# Side-chain swaps in an antibody Fv designed against HPr

The target is HPr, the phosphocarrier protein of the phosphotransferase system, from Eubacteriales.

Target sequence: MERKVTIVNASGLHARPAGMFVKKASEFKSSVEIEFNGKKINAKSIMGVMSLGLAKGNEIKIIANGEDAQSALDALVALVESGFGE

Starting Fv, numbered sequentially along each chain: VH: QVQLVESGPGRVKPSQTLSLTCTVSGDSITSGIYYDNWIRQPAGKELEWIGRIKNSGSTIYNPSLKSRVTISVDRSKNEFSLTLNSVTAADTAVYFCGRYEVDSPQEYWGQGTLVTVSS VL: AIQMTQSPSTLSASVGDRVTITCRASQDLLLALAWYQQKPGKAPKLLIYDRDKLQSGVPTRFSGSGSGTEFTLTISSLQPDDFASYYCQQFGAVNTFGRGTKVEIK

Backbone model:
Amino acid sequence: MERKVTIVNASGLHARPAGMFVKKASEFKSSVEIEFNGKKINAKSIMGVMSLGLAKGNEIKIIANGEDAQSALDALVALVESGFGE
Amino acid sequence: QVQLVESGPGRVKPSQTLSLTCTVSGDSITSGIYYDNWIRQPAGKELEWIGRIKNSGSTIYNPSLKSRVTISVDRSKNEFSLTLNSVTAADTAVYFCGRYEVDSPQEYWGQGTLVTVSS
Amino acid sequence: AIQMTQSPSTLSASVGDRVTITCRASQDLLLALAWYQQKPGKAPKLLIYDRDKLQSGVPTRFSGSGSGTEFTLTISSLQPDDFASYYCQQFGAVNTFGRGTKVEIK
């Protein structure tokens, strides 16, 4: 399963937003990856997520596989679209 | 197998510039995200991180060294380099280069090279 | 700048002991903390990344834990090969090392 979403918050997926994303992704049993510019990384890895350098306006693909994949995608897309409280 | 080898002079005079090159060879995965690091360790002392360069070209340096340090990359030679200006005896240390491949993840280090700062 | 306080600075233990080393950061590291082992004359070796993920090839007696600003490396049953120095390192705006913990076998 996969979903596209655009980063909307000013700081992007760095520091606290990255930590929030990783913590949320880690609540699900499904595997979760982010794809950006042809690179896939483990969305449950803080070093992986921070390594992408995601900024406002970047479009990413979130990929989930497992029994709770739909719930994982719904939660993560909602988190990104909320702008991480910024 | 991936190998990192530091090269450069073993001795540098005070106030001069220390320059080291790290050559990366072997079956490295270079299409992914990786970080190239320099660290150092004075004899009997703790590790000190000098700085890193991401394969996209962005750099971050230890704030205590930032005014004197430059890390650069030559992608055509699969090399990255350290320049440390205005050295003193306090810069005498073993210098290690390293590569961290994020996707694997996997980390590789050189064997280290001693640089002595003396007259 | 982020300060890293690592304790103890030196630890003596016997083979079979449970060993705990603590690293405290001045700011929330957001899980971005690694643990390294270093033996005399050698480059550091990565043990733990992302706070609690075991690096490939590292024995399962090593584990990482913690939250917020306090992180722990645990060796569940110390082995002779574990005589070494251990360093925490944060990953982020800077990659500061802790000052290290020397583990000495009695």

All structures and outcomes are computed rather than measured, with each effect reflecting how a predicted interface is rated.

## The CDR3 loops and VL Asp50

The first design makes the swap VH V102E, replacing a CDR-H3 valine that rests against HPr Ser51. It ranks far worse than the starting Fv, which remains the reference. No reliable pose emerges, perhaps because a longer, charged side chain fits poorly so close to the HPr helix.

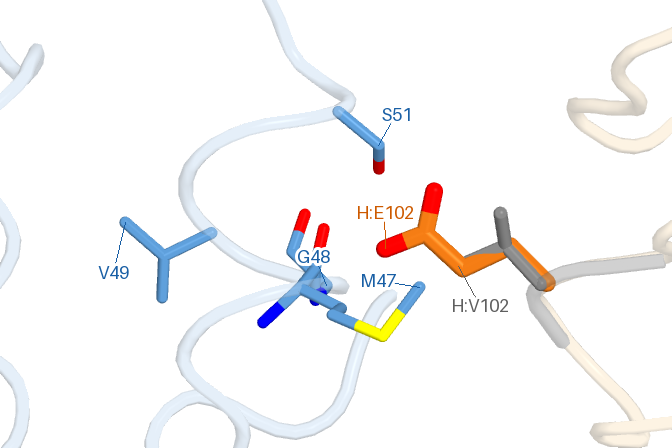
VH V102E overlaid on the reference pose near HPr Met47, Gly48 and Ser51, with the old side chain gray, the new one orange and target residues blue. Each close-up shows one of several predicted models, with close polar atoms joined by dashes; only those that persist from model to model count as bonds in the text.

VH G32R alters a glycine that grazes HPr Lys39, while VL F91I replaces a ring lying against HPr Met47. The pair ranks worse and is dropped. Both new residues keep those contacts, although neighboring ones rearrange. A branched side chain may cover the methionine less well than a flat ring, but either swap could be responsible.

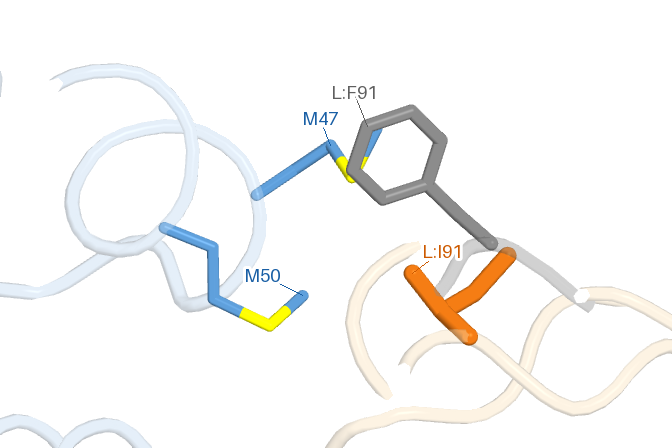
VL F91I beside HPr Met47 and Met50.

VL F91W enlarges the same ring, together with VL D50N. In CDR-L2, VL Asp50 lies along HPr Ser45, Ile46 and Met47, hydrogen-bonding to the serine and to the methionine backbone. This design ranks worse, so the reference stands. In a shifted pose, VL Asn50 bonds to the HPr Lys44 backbone and VL Trp91 covers HPr Ile46 and Met47. Aspartate plausibly suits the start of this helix, where free backbone NH groups attract negative charge.

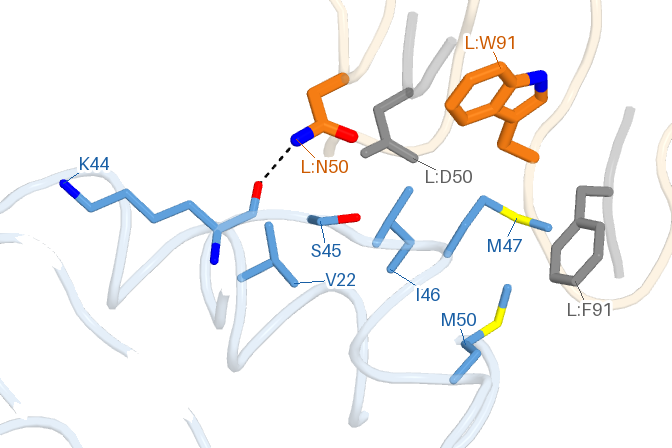
VL D50N and VL F91W with HPr Lys44, Ser45, Ile46 and Met47.

VL D50W changes that hydrogen-bonding aspartate alone. The result ranks far worse and is discarded. The complex cannot be placed with confidence, probably because tryptophan crowds the helix end and cannot accept its hydrogen bonds.

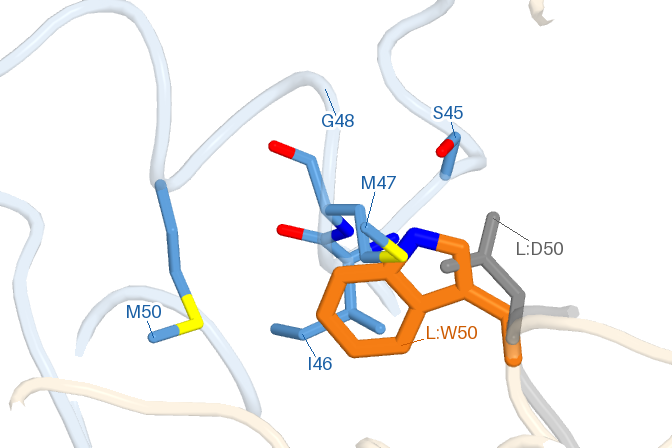
VL D50W superimposed on the reference pose at HPr Ser45, Ile46 and Met47.

Back in CDR-H3, VH Y100G removes a ring from HPr Met47, and VH D103Q neutralizes a residue skimming HPr Lys40 and Ile41. Together they rank far worse, and neither is kept. No dependable pose is found. Lost packing and a looser loop are likely causes, though the missing charge may matter too.

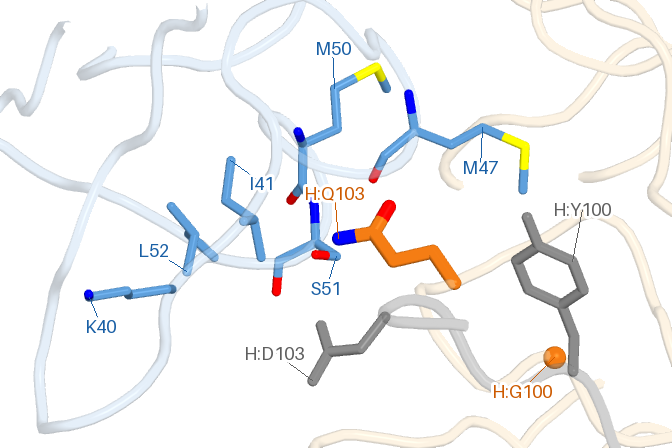
VH Y100G and VH D103Q laid onto the reference pose near HPr Lys40, Ile41 and Met47.

VH V102A trims the valine on HPr Ser51, and VH P105E replaces a proline with no lasting target contact. The design ranks better and becomes the reference. VH Ala102 lightly brushes HPr Ile41, Gly48 and Ser51, while VH Glu105 meets HPr Asn42 and hydrogen-bonds to it. The gain could reflect that bond, an easier fit for alanine, or both.

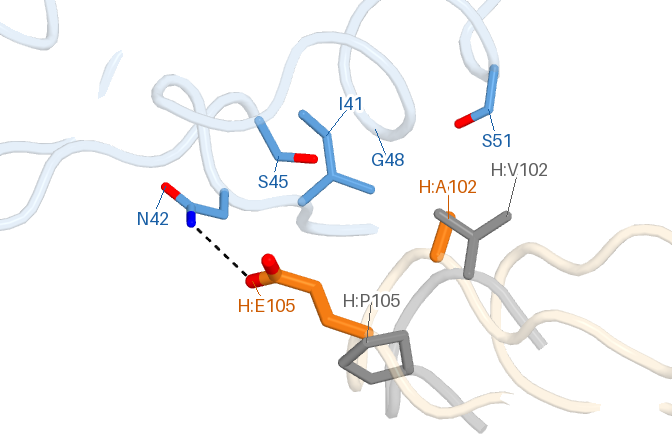
VH V102A and VH P105E with HPr Ile41, Asn42, Gly48 and Ser51.

## The Ile46–Leu52 helix of HPr and its flanks

VH K54E reverses the charge of a CDR-H2 lysine that initially bonds to the HPr Ser51 backbone, and VH Y100D replaces the tyrosine on HPr Met47. Ranking far worse, the design is set aside. Its pose is uncertain, but a carboxylate is presumably a poor substitute for a ring against methionine.

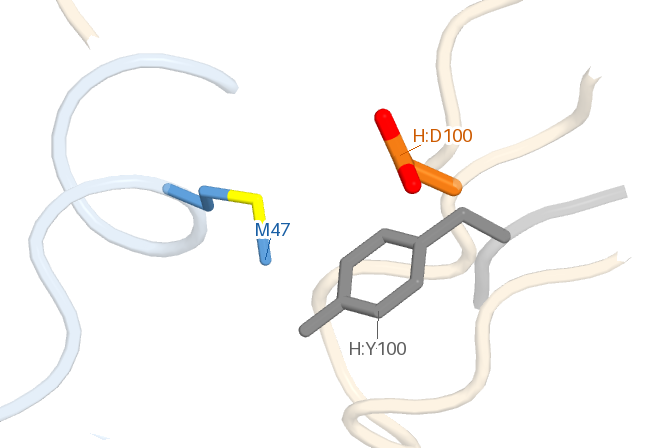
VH Y100D next to HPr Met47.

VL G92F adds a side chain in CDR-L3, where glycine only just reaches HPr Met50. This single swap ranks better and joins the reference. VL Phe92 settles against HPr Ala15 and Arg16, and VL Phe91 gains HPr Ile46. The added nonpolar surface apparently outweighs the packing lost between VL Leu30 and HPr Ala15, and between VL Asp50 and HPr Met47.

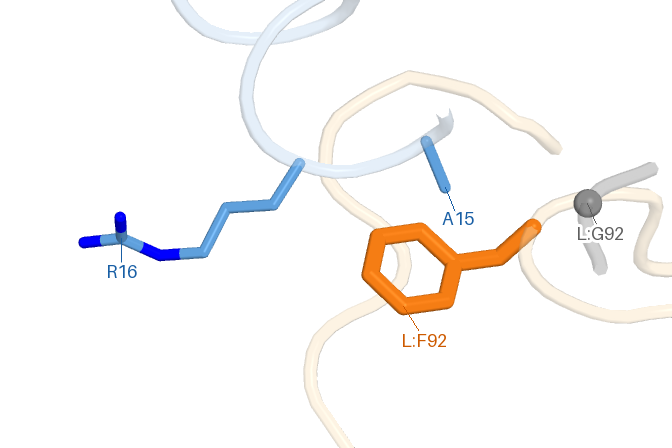
VL G92F at HPr Ala15 and Arg16, with the previous binder overlaid on the new pose.

VH I33D changes a CDR-H1 isoleucine nestled among HPr Lys39, Ile41, Ser51 and Leu52. It ranks far worse, and isoleucine stays. VH Asp33 hydrogen-bonds to HPr Ser51 but gives up the packing, suggesting that a polar bond cannot replace coverage of this largely hydrophobic patch.

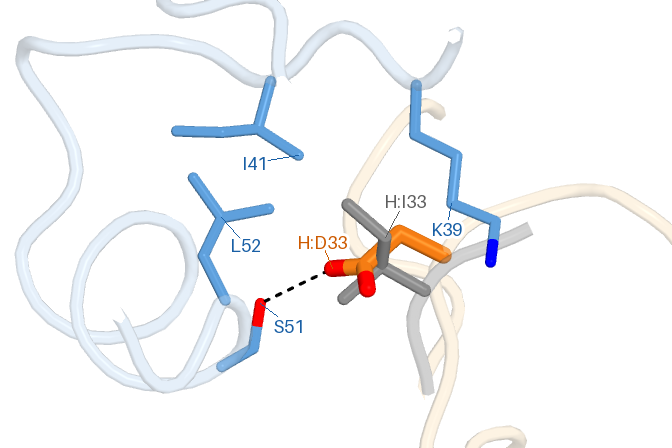
VH I33D among HPr Lys39, Ile41, Ser51 and Leu52.

VH A102G removes the methyl group near HPr Gly48, while VL F91A removes the ring on HPr Ile46 and Met47. The combination ranks worse and is not retained. VH Gly102 keeps the same light contacts, whereas VL Ala91 merely grazes HPr Met47 and Met50. That points to the missing ring, without isolating it.

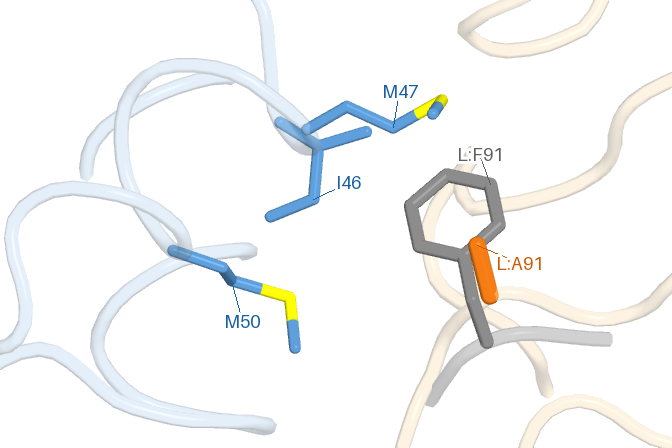
VL F91A facing HPr Ile46, Met47 and Met50.

VL Y49S shortens a framework tyrosine lying on HPr Met47, and VL D50L replaces the aspartate bonded to HPr Ser45 and the backbone of HPr Ile46 and Met47. The reference holds, as this design ranks far worse. The Fv docks differently, with VL Leu50 against HPr Met50 and VL Ser49 making no consistent contact. The original residues probably help fix its orientation.

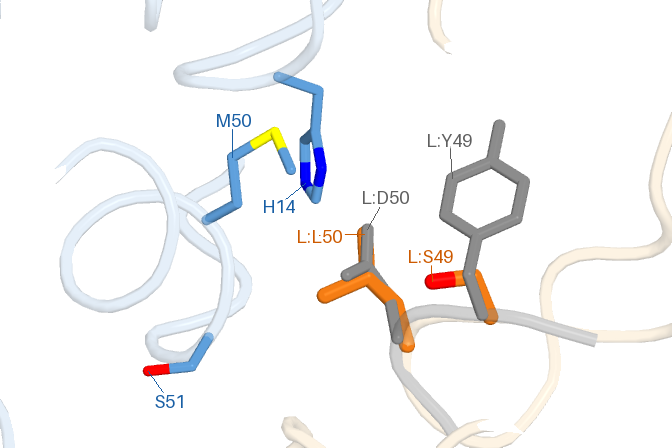
VL Y49S and VL D50L with HPr His14, Met50 and Ser51, the previous binder overlaid on the new pose.

## The CDR1 loops and their neighbors

VH S31I changes a serine at the edge of HPr Lys39, and VL L31Q a leucine against HPr Val22 and Ile46. The ranking is essentially unchanged, and the reference is kept. VH Ile31 remains peripheral, VL Gln31 only skims the leucine's partners, and some nearby contacts lapse. The contacts do not explain why these losses cost so little.

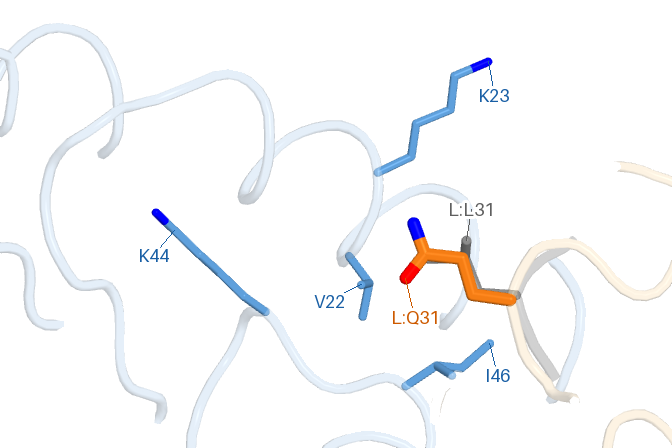
VL L31Q near HPr Val22, Lys23 and Ile46.

VL L30R replaces a leucine on HPr Arg16 and Gly19, while VL Y49Q replaces the tyrosine on HPr Met47. This pair ranks far worse and goes no further. VL Arg30 retains only HPr Gly19, and VL Gln49 still touches HPr Met47 while bonding to HPr Ser45. Repulsion from HPr Arg16 is a plausible cause, as is loss of the aromatic ring.

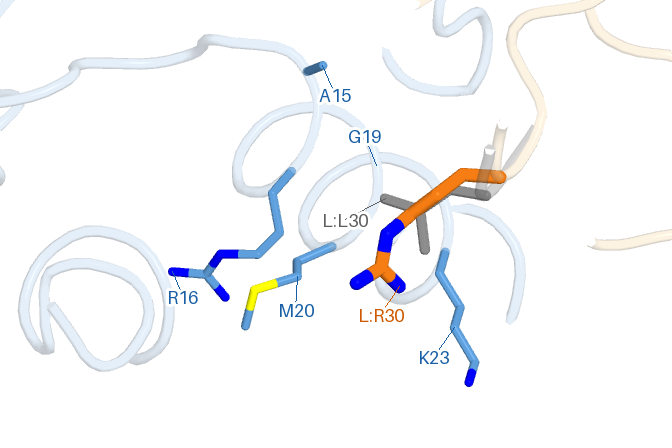
VL L30R beside HPr Arg16, Gly19 and Lys23.

VH Y35Q changes a tyrosine resting on HPr Ser51, and VH K54L a lysine now only loosely touching HPr Met50, Ser51 and Gly53. The design ranks better, so both swaps enter the reference. Both new side chains press against HPr Ser51, VH Gln35 also hydrogen-bonds to it, and VL Ala32 gains HPr Ile46. A closer fit around the serine may explain the improvement, though the contributions cannot be separated.

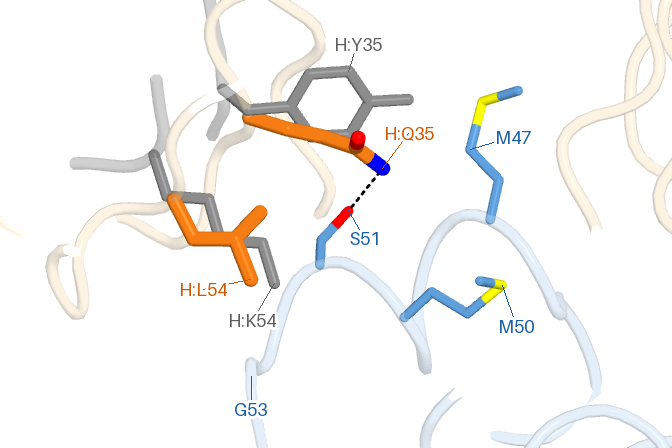
VH Y35Q and VH K54L around HPr Met50, Ser51 and Gly53.

VL L30S shrinks the leucine now spanning HPr Arg16, Gly19 and Lys23, and VL F91Y adds a hydroxyl to the ring on HPr Ile46, Met47 and Met50. The design ranks about level with the reference and does not replace it. VL Ser30 makes only glancing contact, while VL Tyr91 stays on HPr Met47. A small neutral residue seems tolerable at this edge, and tyrosine may preserve what matters most about the ring.

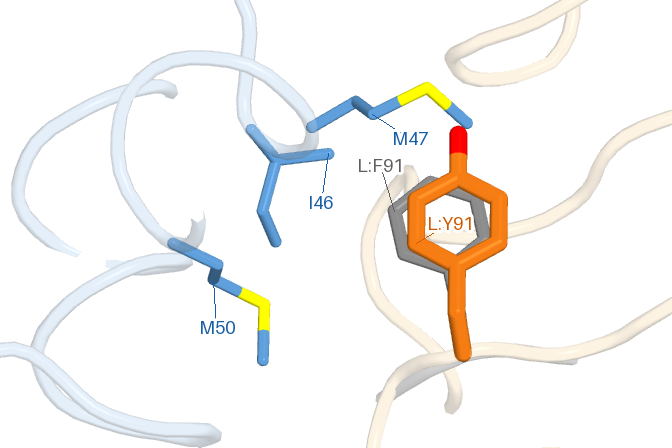
VL F91Y with HPr Ile46, Met47 and Met50.

## The whole interface

The best design carries VH Y35Q, K54L, V102A and P105E with VL G92F. It ranks far better than the starting Fv, and its interface is predicted with confidence.

Final sequence: VH: QVQLVESGPGRVKPSQTLSLTCTVSGDSITSGIYQDNWIRQPAGKELEWIGRILNSGSTIYNPSLKSRVTISVDRSKNEFSLTLNSVTAADTAVYFCGRYEADSEQEYWGQGTLVTVSS VL: AIQMTQSPSTLSASVGDRVTITCRASQDLLLALAWYQQKPGKAPKLLIYDRDKLQSGVPTRFSGSGSGTEFTLTISSLQPDDFASYYCQQFFAVNTFGRGTKVEIK

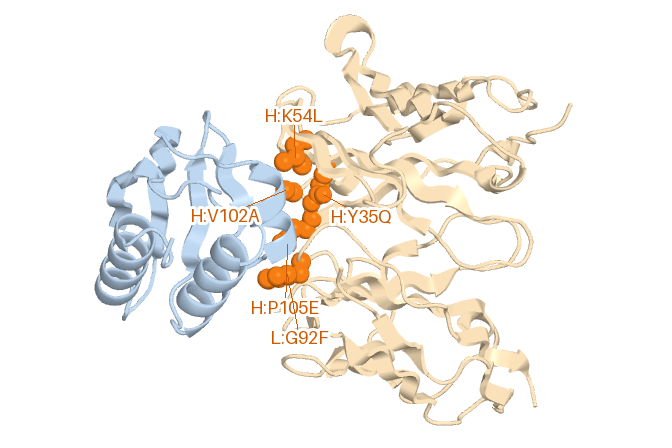
The final complex, with HPr pale blue, the Fv pale orange and side chains that differ from the start as orange spheres.

The predictions favor a binder centered on the HPr helix from Ile46 to Leu52. At its start, VL Asp50 supplies hydrogen bonds, while aromatic rings at VH 100, VL 49 and VL 91 surround HPr Met47, although the evidence for those rings comes from paired swaps. At its far end, hydrophobic VH Ile33 covers HPr Ile41 and Leu52, and the combination of VH Gln35 and VH Leu54 fits around HPr Ser51. Small VH Ala102 together with polar VH Glu105 is also favored, as is a ring at VL 92 reaching HPr Ala15 and Arg16.

The clearest changes to avoid are acidic residues at VH 33 or VH 102 and a bulky replacement for VL Asp50. With less certainty, the predictions also disfavor stripping the rings from around HPr Met47 or placing a positive charge beside HPr Arg16.